The target is Cytochrome C oxidase, cbb3-type, subunit III, from Pseudomonadota.

Target sequence: MKLTVATLLLSSLAMTATAAQADGEATYNSACMACHMTGAAGAPIRGKADQWEERQEKGMDTLYDHAINGFQAMPAKGGQSGLSDDEVKAAVDYMLEPTL

Starting minibinder sequence: SEEFEKEMEKNIEKLRKLVKAGDIDKAKKLNKSMLKKIKKYYGDGAELAVKVLADAFEKFLDLKDEYDDEEFNKLVDLFMLNFHNIFMYIAENQ

Predicted complex (target, then binder):
């Protein structure tokens, strides 16, 4: 029973996956979820529209600015200084998606 | 500094395993002990982040009954990734 070398082909396919795209959900899961899933430190919880209402009245540019530069207990870029502004904005959009 | 970071990273992995195993009381004790060490090692500059981690961990554990076991275990992995990143944020800003 010699050769079934399908394993090598699977390895090649896995290496073509790209993570270069700004993915709001992925950025949220890596940088934002600990606080915005739990409500820690007064963070508005993703999916709790009433908690976002007052914050949305300040405008989306303000929400982006606070996420990028930090605001109160929320560290700039969720504490991950290597994130691009676009990655952070995508995470903000993902967090507000349920309120649309 | 590097030795303390490695010790805390080992503790974070142990914390993840305890939560997945359902050893919630042990997980809470380890988290409390670990966060006290982090605060002592980095000083008052870490106080806000340590309080955030303590609050987030307790609130995250309170969510366990809102998910089935498979879903909760996936959330544990994501939560502990965030926890680790916040710890590295504390360590980088010293």
């Amino acid at each position: 029973m010699k050769l079934t070398v399908a394993t090598l082909l699977l390895s090649s396919l896995a290496m073509t996956a790209t993570a270069a795209q700004a993915d709001g959900e992925a950025t949220y899961n890596s940088a934002c979820m600990a606080c915005h899933m739990t409500g820690a430190a007064g963070a508005p919880i993703r999916g709790k529209a009433d908690q976002w209402e007052e914050r949305q009245e300040k405008g989306m540019d303000t929400l982006y600015d606070h996420a990028i530069n930090g605001f109160q207990a929320m560290p700039a870029k969720g504490g991950q200084s290597g994130l691009s502004d676009d990655e952070v904005k995508a995470a903000v959009d993902y967090m507000l998606e349920p309120t649309l | 500094s590097e030795e303390f970071e490695k010790e805390m990273e080992k503790n974070i992995e142990k914390l993840r395993k305890l939560v997945k195993a359902g050893d919630i009381d042990k997980a809470k004790k380890l988290n409390k002990s670990m966060l006290k060490k982090i605060k002592k090692y980095y000083g008052d500059g870490a106080e806000l982040a340590v309080k955030v981690l303590a609050d987030a961990f307790e609130k995250f554990l309170d969510l366990k009954d809102e998910y089935d076991d498979e879903e909760f275990n996936k959330l544990v992995d994501l939560f502990m990734l965030n926890f680790h990143n916040i710890f590295m944020y504390i360590a980088e800003n010293q």

All structures and binding effects described here are predicted by computation rather than measured in a laboratory.

## Design 1: D23K, M34I, L78N

The starting binder is the first reference. Of the residues replaced, D23 and M34 make no steady target contact, while L78, on helix 4, rests against target N29 and M33. Predicted binding is essentially unchanged, and the reference stays. N78 reaches the same partners, suggesting that leucine offers little here over a polar residue of similar size.

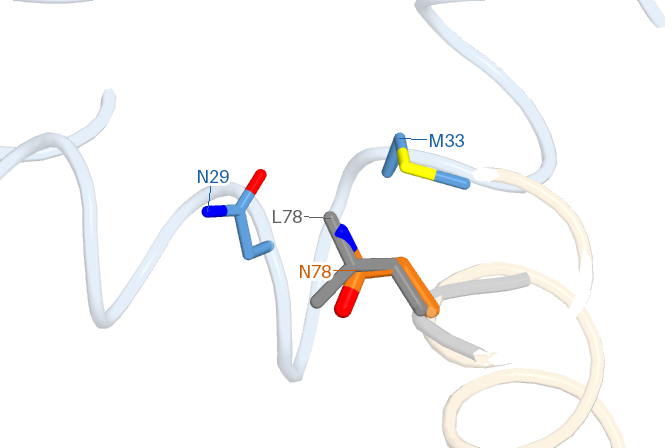
L78N beside target N29 and M33, with the old side chain gray, the new one orange and target residues blue. Here and below, any dashes link polar atoms that lie close in one sampled model; some don't hold up in repeat predictions, and the text doesn't count them.

## Design 2: N85L

Binder N85, on helix 4, hydrogen-bonds to the backbone of target S30 and lies against Q80. The substitution is expected to hurt and is dropped. Leucine keeps the Q80 contact, but its side chain cannot hydrogen-bond, which probably explains the cost. Binder N82 also loses its packing against target M33.

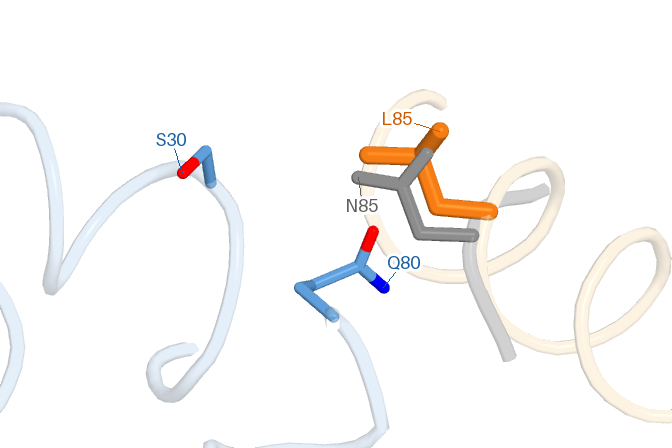
N85L with target S30 and Q80.

## Design 3: N11E

Binder N11 lies on helix 1, without a steady target partner. The substitution is predicted to be tolerated but is not adopted. Glutamate finds no partner either.

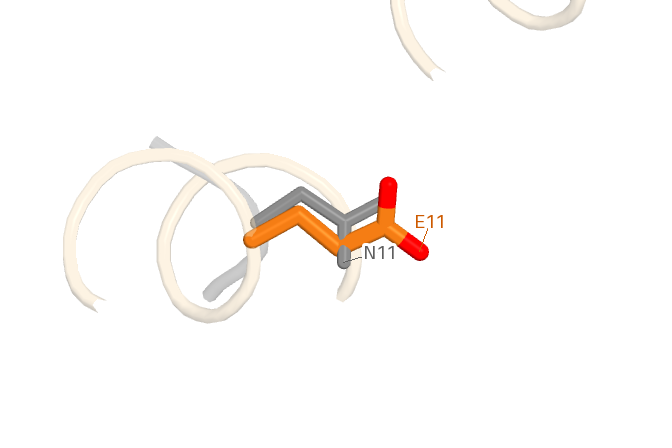
N11E, with no target residue close enough to draw.

## Design 4: F72W, L78F, L81I

On binder helix 4, F72 has no lasting target contact, L78 touches target N29 and M33, and L81 touches S30. The design is superior by the score and becomes the reference, carrying all three substitutions forward.

Each position keeps its partners, W72 still having none, while binder N82 stops packing against target M33. The broader ring of F78 may cover the target helix more fully, but this design cannot assign the credit.

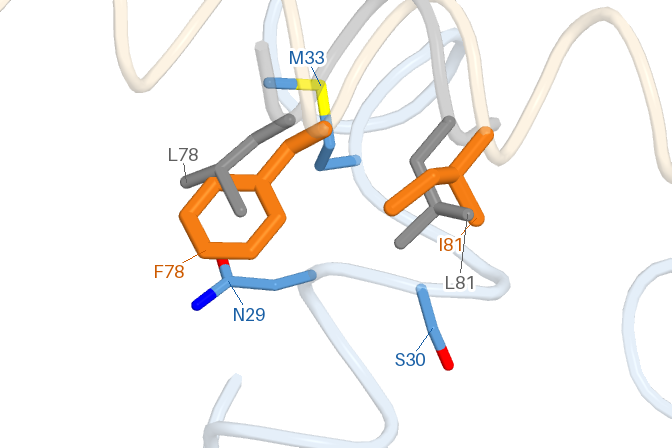
L78F and L81I with target N29, S30 and M33.

## Design 5: E66D

Binder E66, on helix 3, does not engage the target. Predicted binding is unchanged, and the reference stands. Aspartate preserves the charge and likewise stays out of the interface.

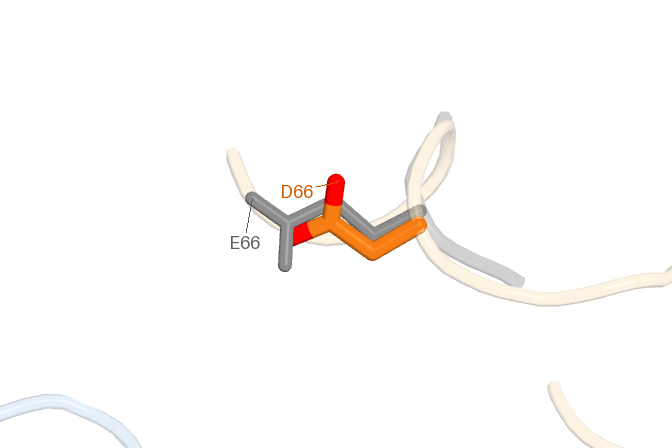
E66D, with no target residue in drawing range.

## Design 6: L48I

Binder L48, on helix 3, rests on target A73. The design is about level by the score, so leucine stays. Isoleucine makes the same contact, suggesting that either branching pattern suits this small nonpolar partner.

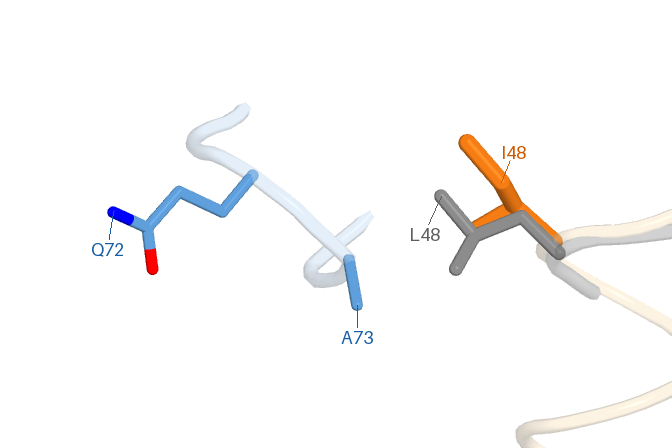
L48I with target Q72 and A73.

## Design 7: Y67V, L75I, F78T

Binder loop residue Y67 touches target M37. On helix 4, L75 spans target M33 and M37, and F78 meets N29 and M33. The modelled interface deteriorates sharply, and the design is discarded.

V67 loses steady contact and I75 only grazes target M33, although T78 keeps its partners. Binder K59 gains target G39, but I81 leaves target S30 and N82 loses its bond to the C32 backbone. Thinner hydrophobic cover over the methionines is a plausible cause, though no substitution is isolated.

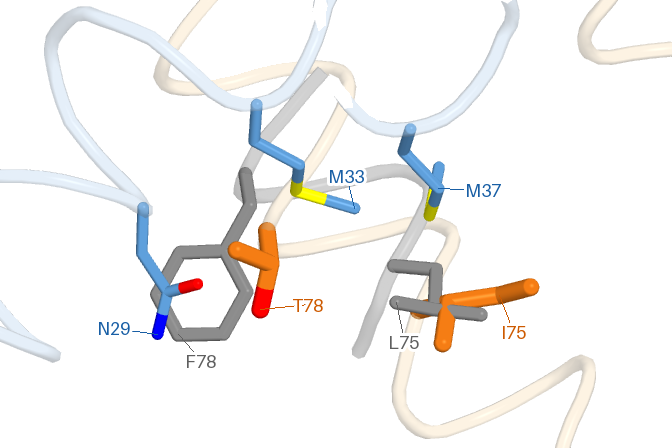
F78T and L75I with target N29, M33 and M37.

## Design 8: M34I, E66D, F78N

Binder M34 and E66 lie outside the interface, while F78 covers target N29 and M33. Predicted binding is reduced, and the reference is kept.

N78 touches the same residues, and the other two positions remain uninvolved. Since M34I and E66D are tolerated in earlier designs, F78N is the likely cause. Asparagine seems to match leucine here yet fall short of phenylalanine, whose ring can pack favorably against methionine.

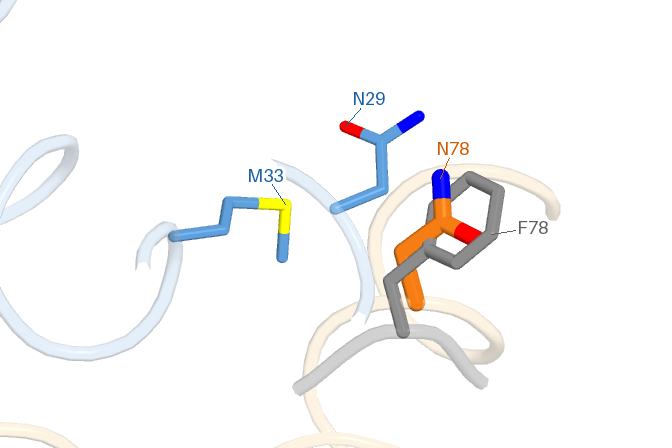
F78N with target N29 and M33.

## Design 9: E66D, D68S, F78N

Binder F78, against target N29 and M33, now changes along with E66 and loop residue D68, neither of which has a steady partner. The design is inferior by the score and is set aside. N78 retains its partners, and binder A56 gains contact with target A34. The repeated decline again implicates loss of the ring.

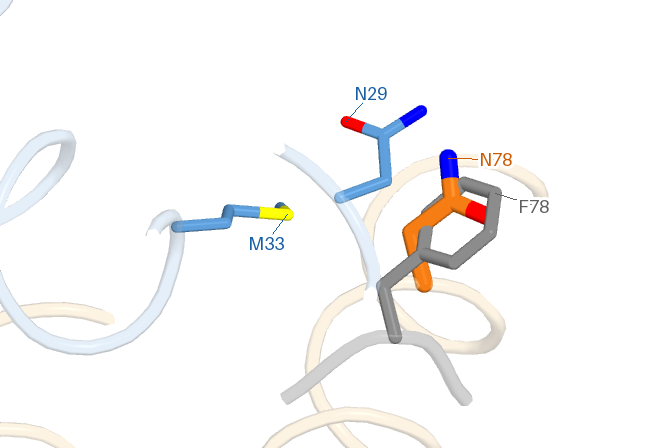
F78N beside target N29 and M33.

## Design 10: K59Y, N82H, N85H

Binder K59, on helix 3, touches target T38. N82, on helix 4, hydrogen-bonds to the target backbone at N29, S30, C32, M33 and A34, while N85 bonds to target S30 and touches Q80. The combination is predicted to be severely damaging and is not kept.

Y59 extends to target G39 and A40, and H85 adds a bond to target Q80. H82 bonds to the target backbone at A31, C32, A34 and G78, and binder D55 loses its bond to target A41. The new contacts apparently fail to repay those lost, perhaps because the bulkier rings distort the fit.

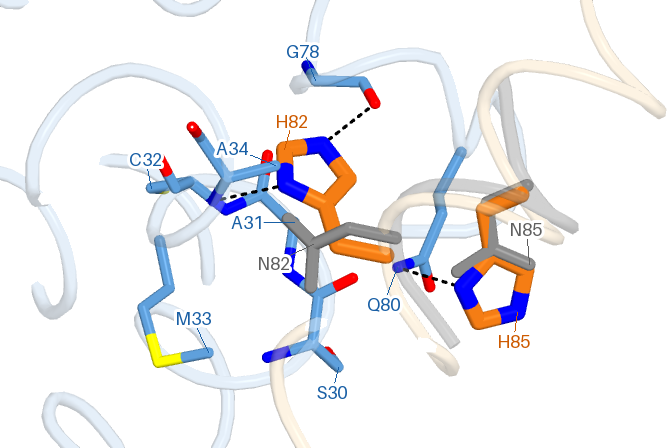
N82H and N85H with target S30 through A34, G78 and Q80.

## Design 11: N82Q

Here binder N82, with its backbone bonds between target N29 and A34, changes alone. The modelled interface deteriorates, and asparagine stays.

Glutamine gains a bond to target A31 but loses those to N29 and S30. Binder I81 and N85 also lose their respective packing and bond to target S30. The amide is the same, so the extra methylene probably makes the side chain too long for this site.

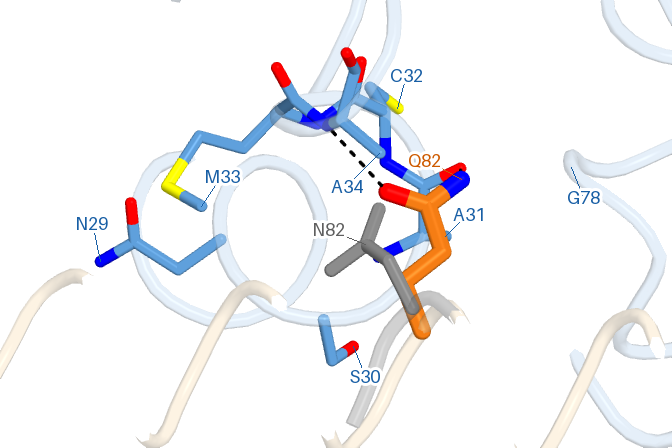
N82Q with target N29 through A34 and G78.

## Design 12: L48M, F79M, N85T

Binder L48 touches target A73, F79 on helix 4 lies against target M33 and A34, and N85 bonds to target S30 and touches Q80. Predicted binding is reduced, and nothing is carried forward.

Both methionines preserve the earlier contacts. T85 meets target G79 and Q80 but lacks the S30 bond. This echoes N85L, although the other substitutions may contribute.

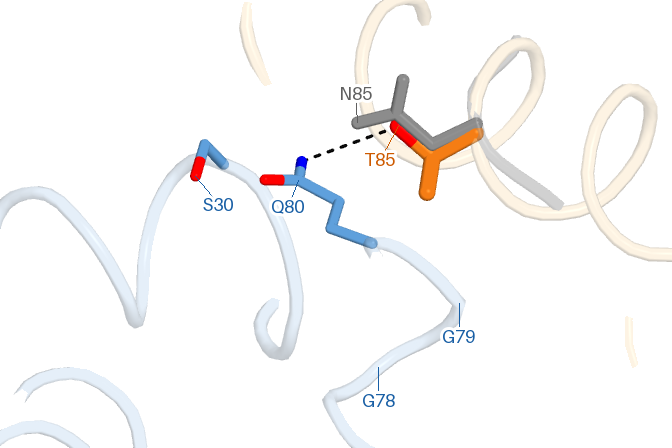
N85T with target S30, G78, G79 and Q80.

## Design 13: K59R

Binder K59 leans on target T38. The substitution is predicted to be tolerated, leaving the reference as it is. Arginine adds a bond to the T38 backbone and reaches target G39 and A40. The contacts do not explain why no gain follows.

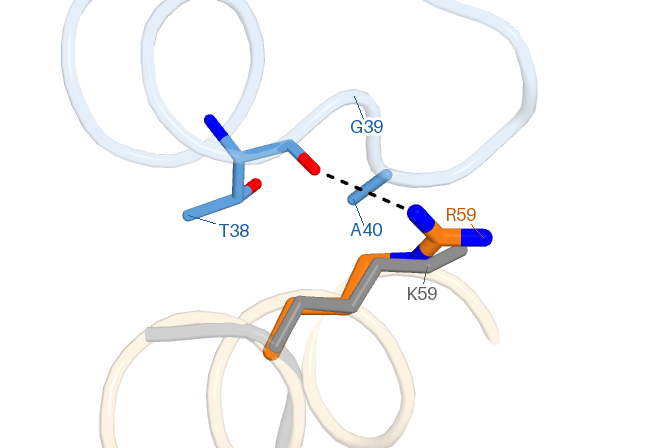
K59R with target T38, G39 and A40.

## Design 14: A56F, L75Q, Y89F

Binder A56, on helix 3, just brushes target A34, T38 and A40. On helix 4, L75 covers target M33 and M37, and Y89 meets target P75 and G79. The design is far inferior by the score and is dropped.

No reliable binding arrangement emerges, so new contacts cannot be read. Crowding at 56, polarity at 75 or the missing hydroxyl at 89 could each contribute.

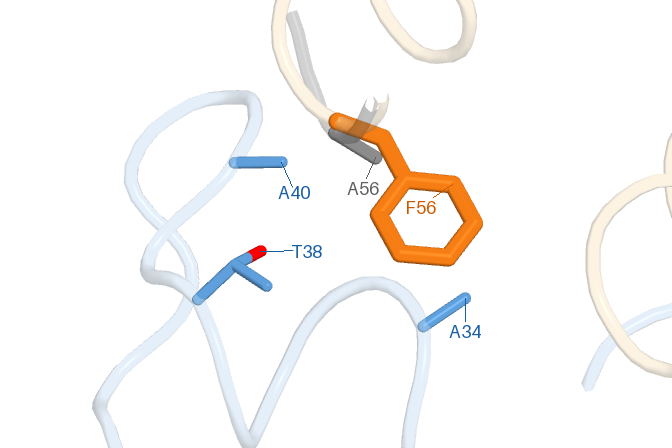
A56F with target A34, T38 and A40.

## Design 15: A49H

Binder A49, on helix 3, has no steady contact with the target. Predicted binding is greatly improved, and this design becomes the reference.

Histidine hydrogen-bonds to the backbone of target A73 and rests against P75. It appears to bridge a gap that alanine cannot, supplying both a polar nitrogen and a flat ring suited to proline. Elsewhere, binder K59 gains target G39 and N85 gains target G79, while F60 loses target M37.

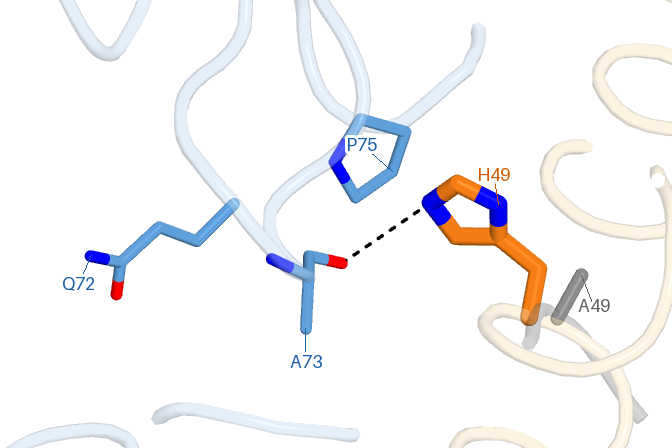
A49H with target Q72, A73 and P75.

## Design 16: L48F, F60Y, N85F

Binder L48 touches target A73, and F60, also on helix 3, grazes target M33 and T38. N85 bonds to target S30 and lies against G79 and Q80. These substitutions are expected to hurt badly and are not adopted.

The binder can no longer be placed with confidence. Phenylalanine at 85 cannot supply asparagine's hydrogen bond, and added bulk may obstruct any of the three sites, but the cause is unresolved.

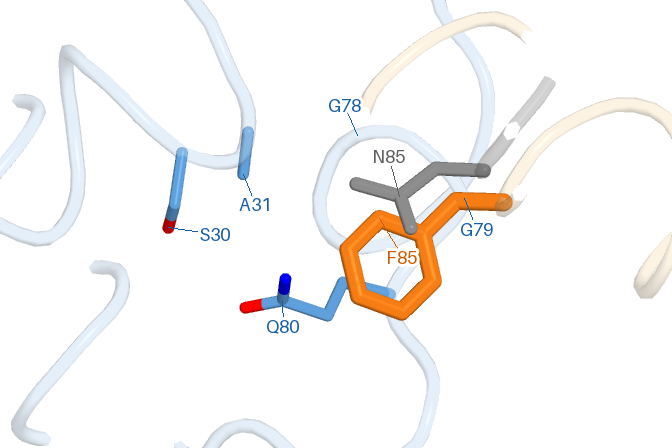
N85F laid onto the reference pose, with target S30, A31, G78, G79 and Q80.

## Design 17: D68S

Binder D68 sits in a loop without a steady target partner. Predicted binding is unchanged, and aspartate stays. Serine also makes no lasting contact, which supports F78N as the source of the decline in design 9.

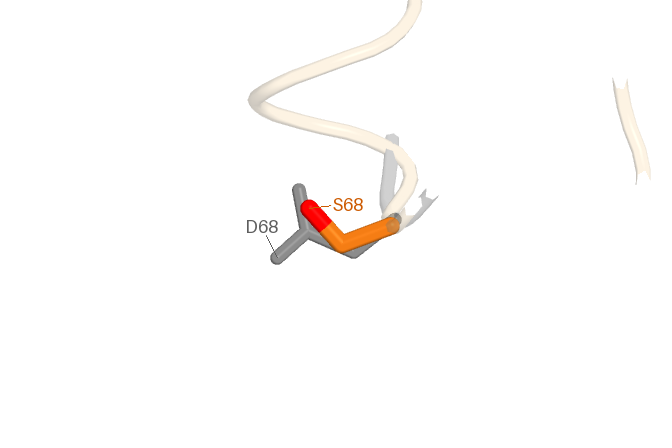
D68S, with no target residue near enough to show.

## Design 18: F60K, Y67G, N82D

Binder F60 lightly contacts target M33 and T38, Y67 rests on target M37, and N82 bonds to the target backbone between N29 and A34. The combination is predicted to be highly damaging, and the reference stands.

The model yields no dependable complex. Aspartate lacks the amide hydrogens that can bond to backbone carbonyls, and the other substitutions remove aromatic packing, so several causes are plausible.

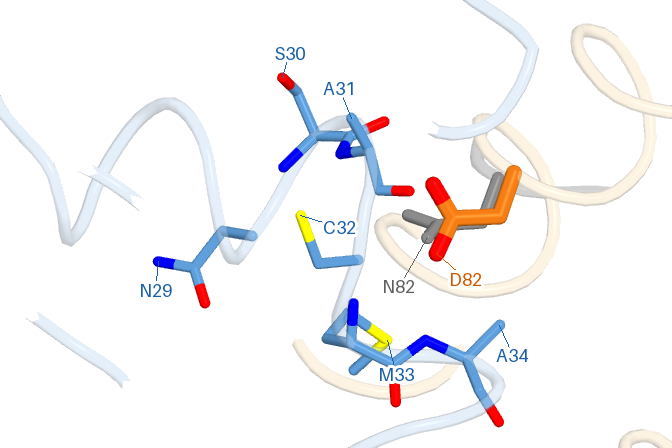
N82D laid onto the reference pose, with target N29 through A34.

## What the predictions favor

Design 15 is the best overall, carrying A49H, F72W, L78F and L81I. It is far superior to the start by the score, and its interface is predicted with confidence.

Final sequence: SEEFEKEMEKNIEKLRKLVKAGDIDKAKKLNKSMLKKIKKYYGDGAELHVKVLADAFEKFLDLKDEYDDEEWNKLVDFFMINFHNIFMYIAENQ

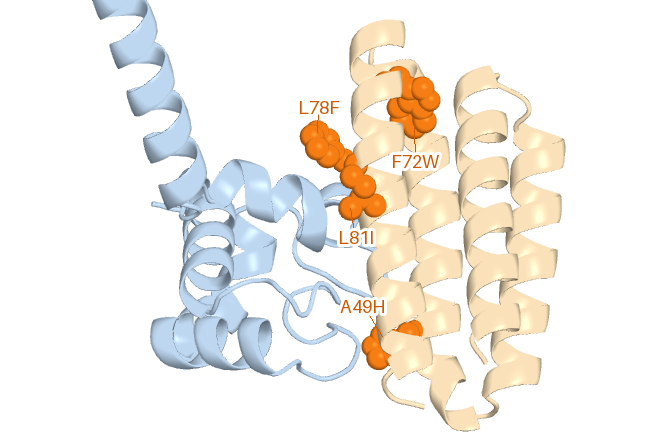
The final complex, with the target pale blue, the binder pale orange and side chains that differ from the start as orange spheres.

The predictions favor well-fitted polar side chains facing the target's backbone: asparagine at binder position 82 for target N29 to A34, asparagine at 85 for target S30, and histidine at 49 for target A73 and the neighboring P75 ring. Binder D55 also bonds to target A41, though it is never varied.

They also favor hydrophobic cover over target M33 and M37, supplied by binder L63, Y67, L75, F78 and F79, with an aromatic ring apparently preferred at 78. Conservative substitutions at binder 48 and 59 are tolerated, as are those tried outside the interface at 11, 66 and 68.

The changes to avoid, by these predictions, are lengthening binder N82 and removing the hydrogen bond of N85. Combined substitutions also argue, less certainly, against shrinking the residues around the target methionines, making them polar, or adding several bulky rings where the surfaces already meet.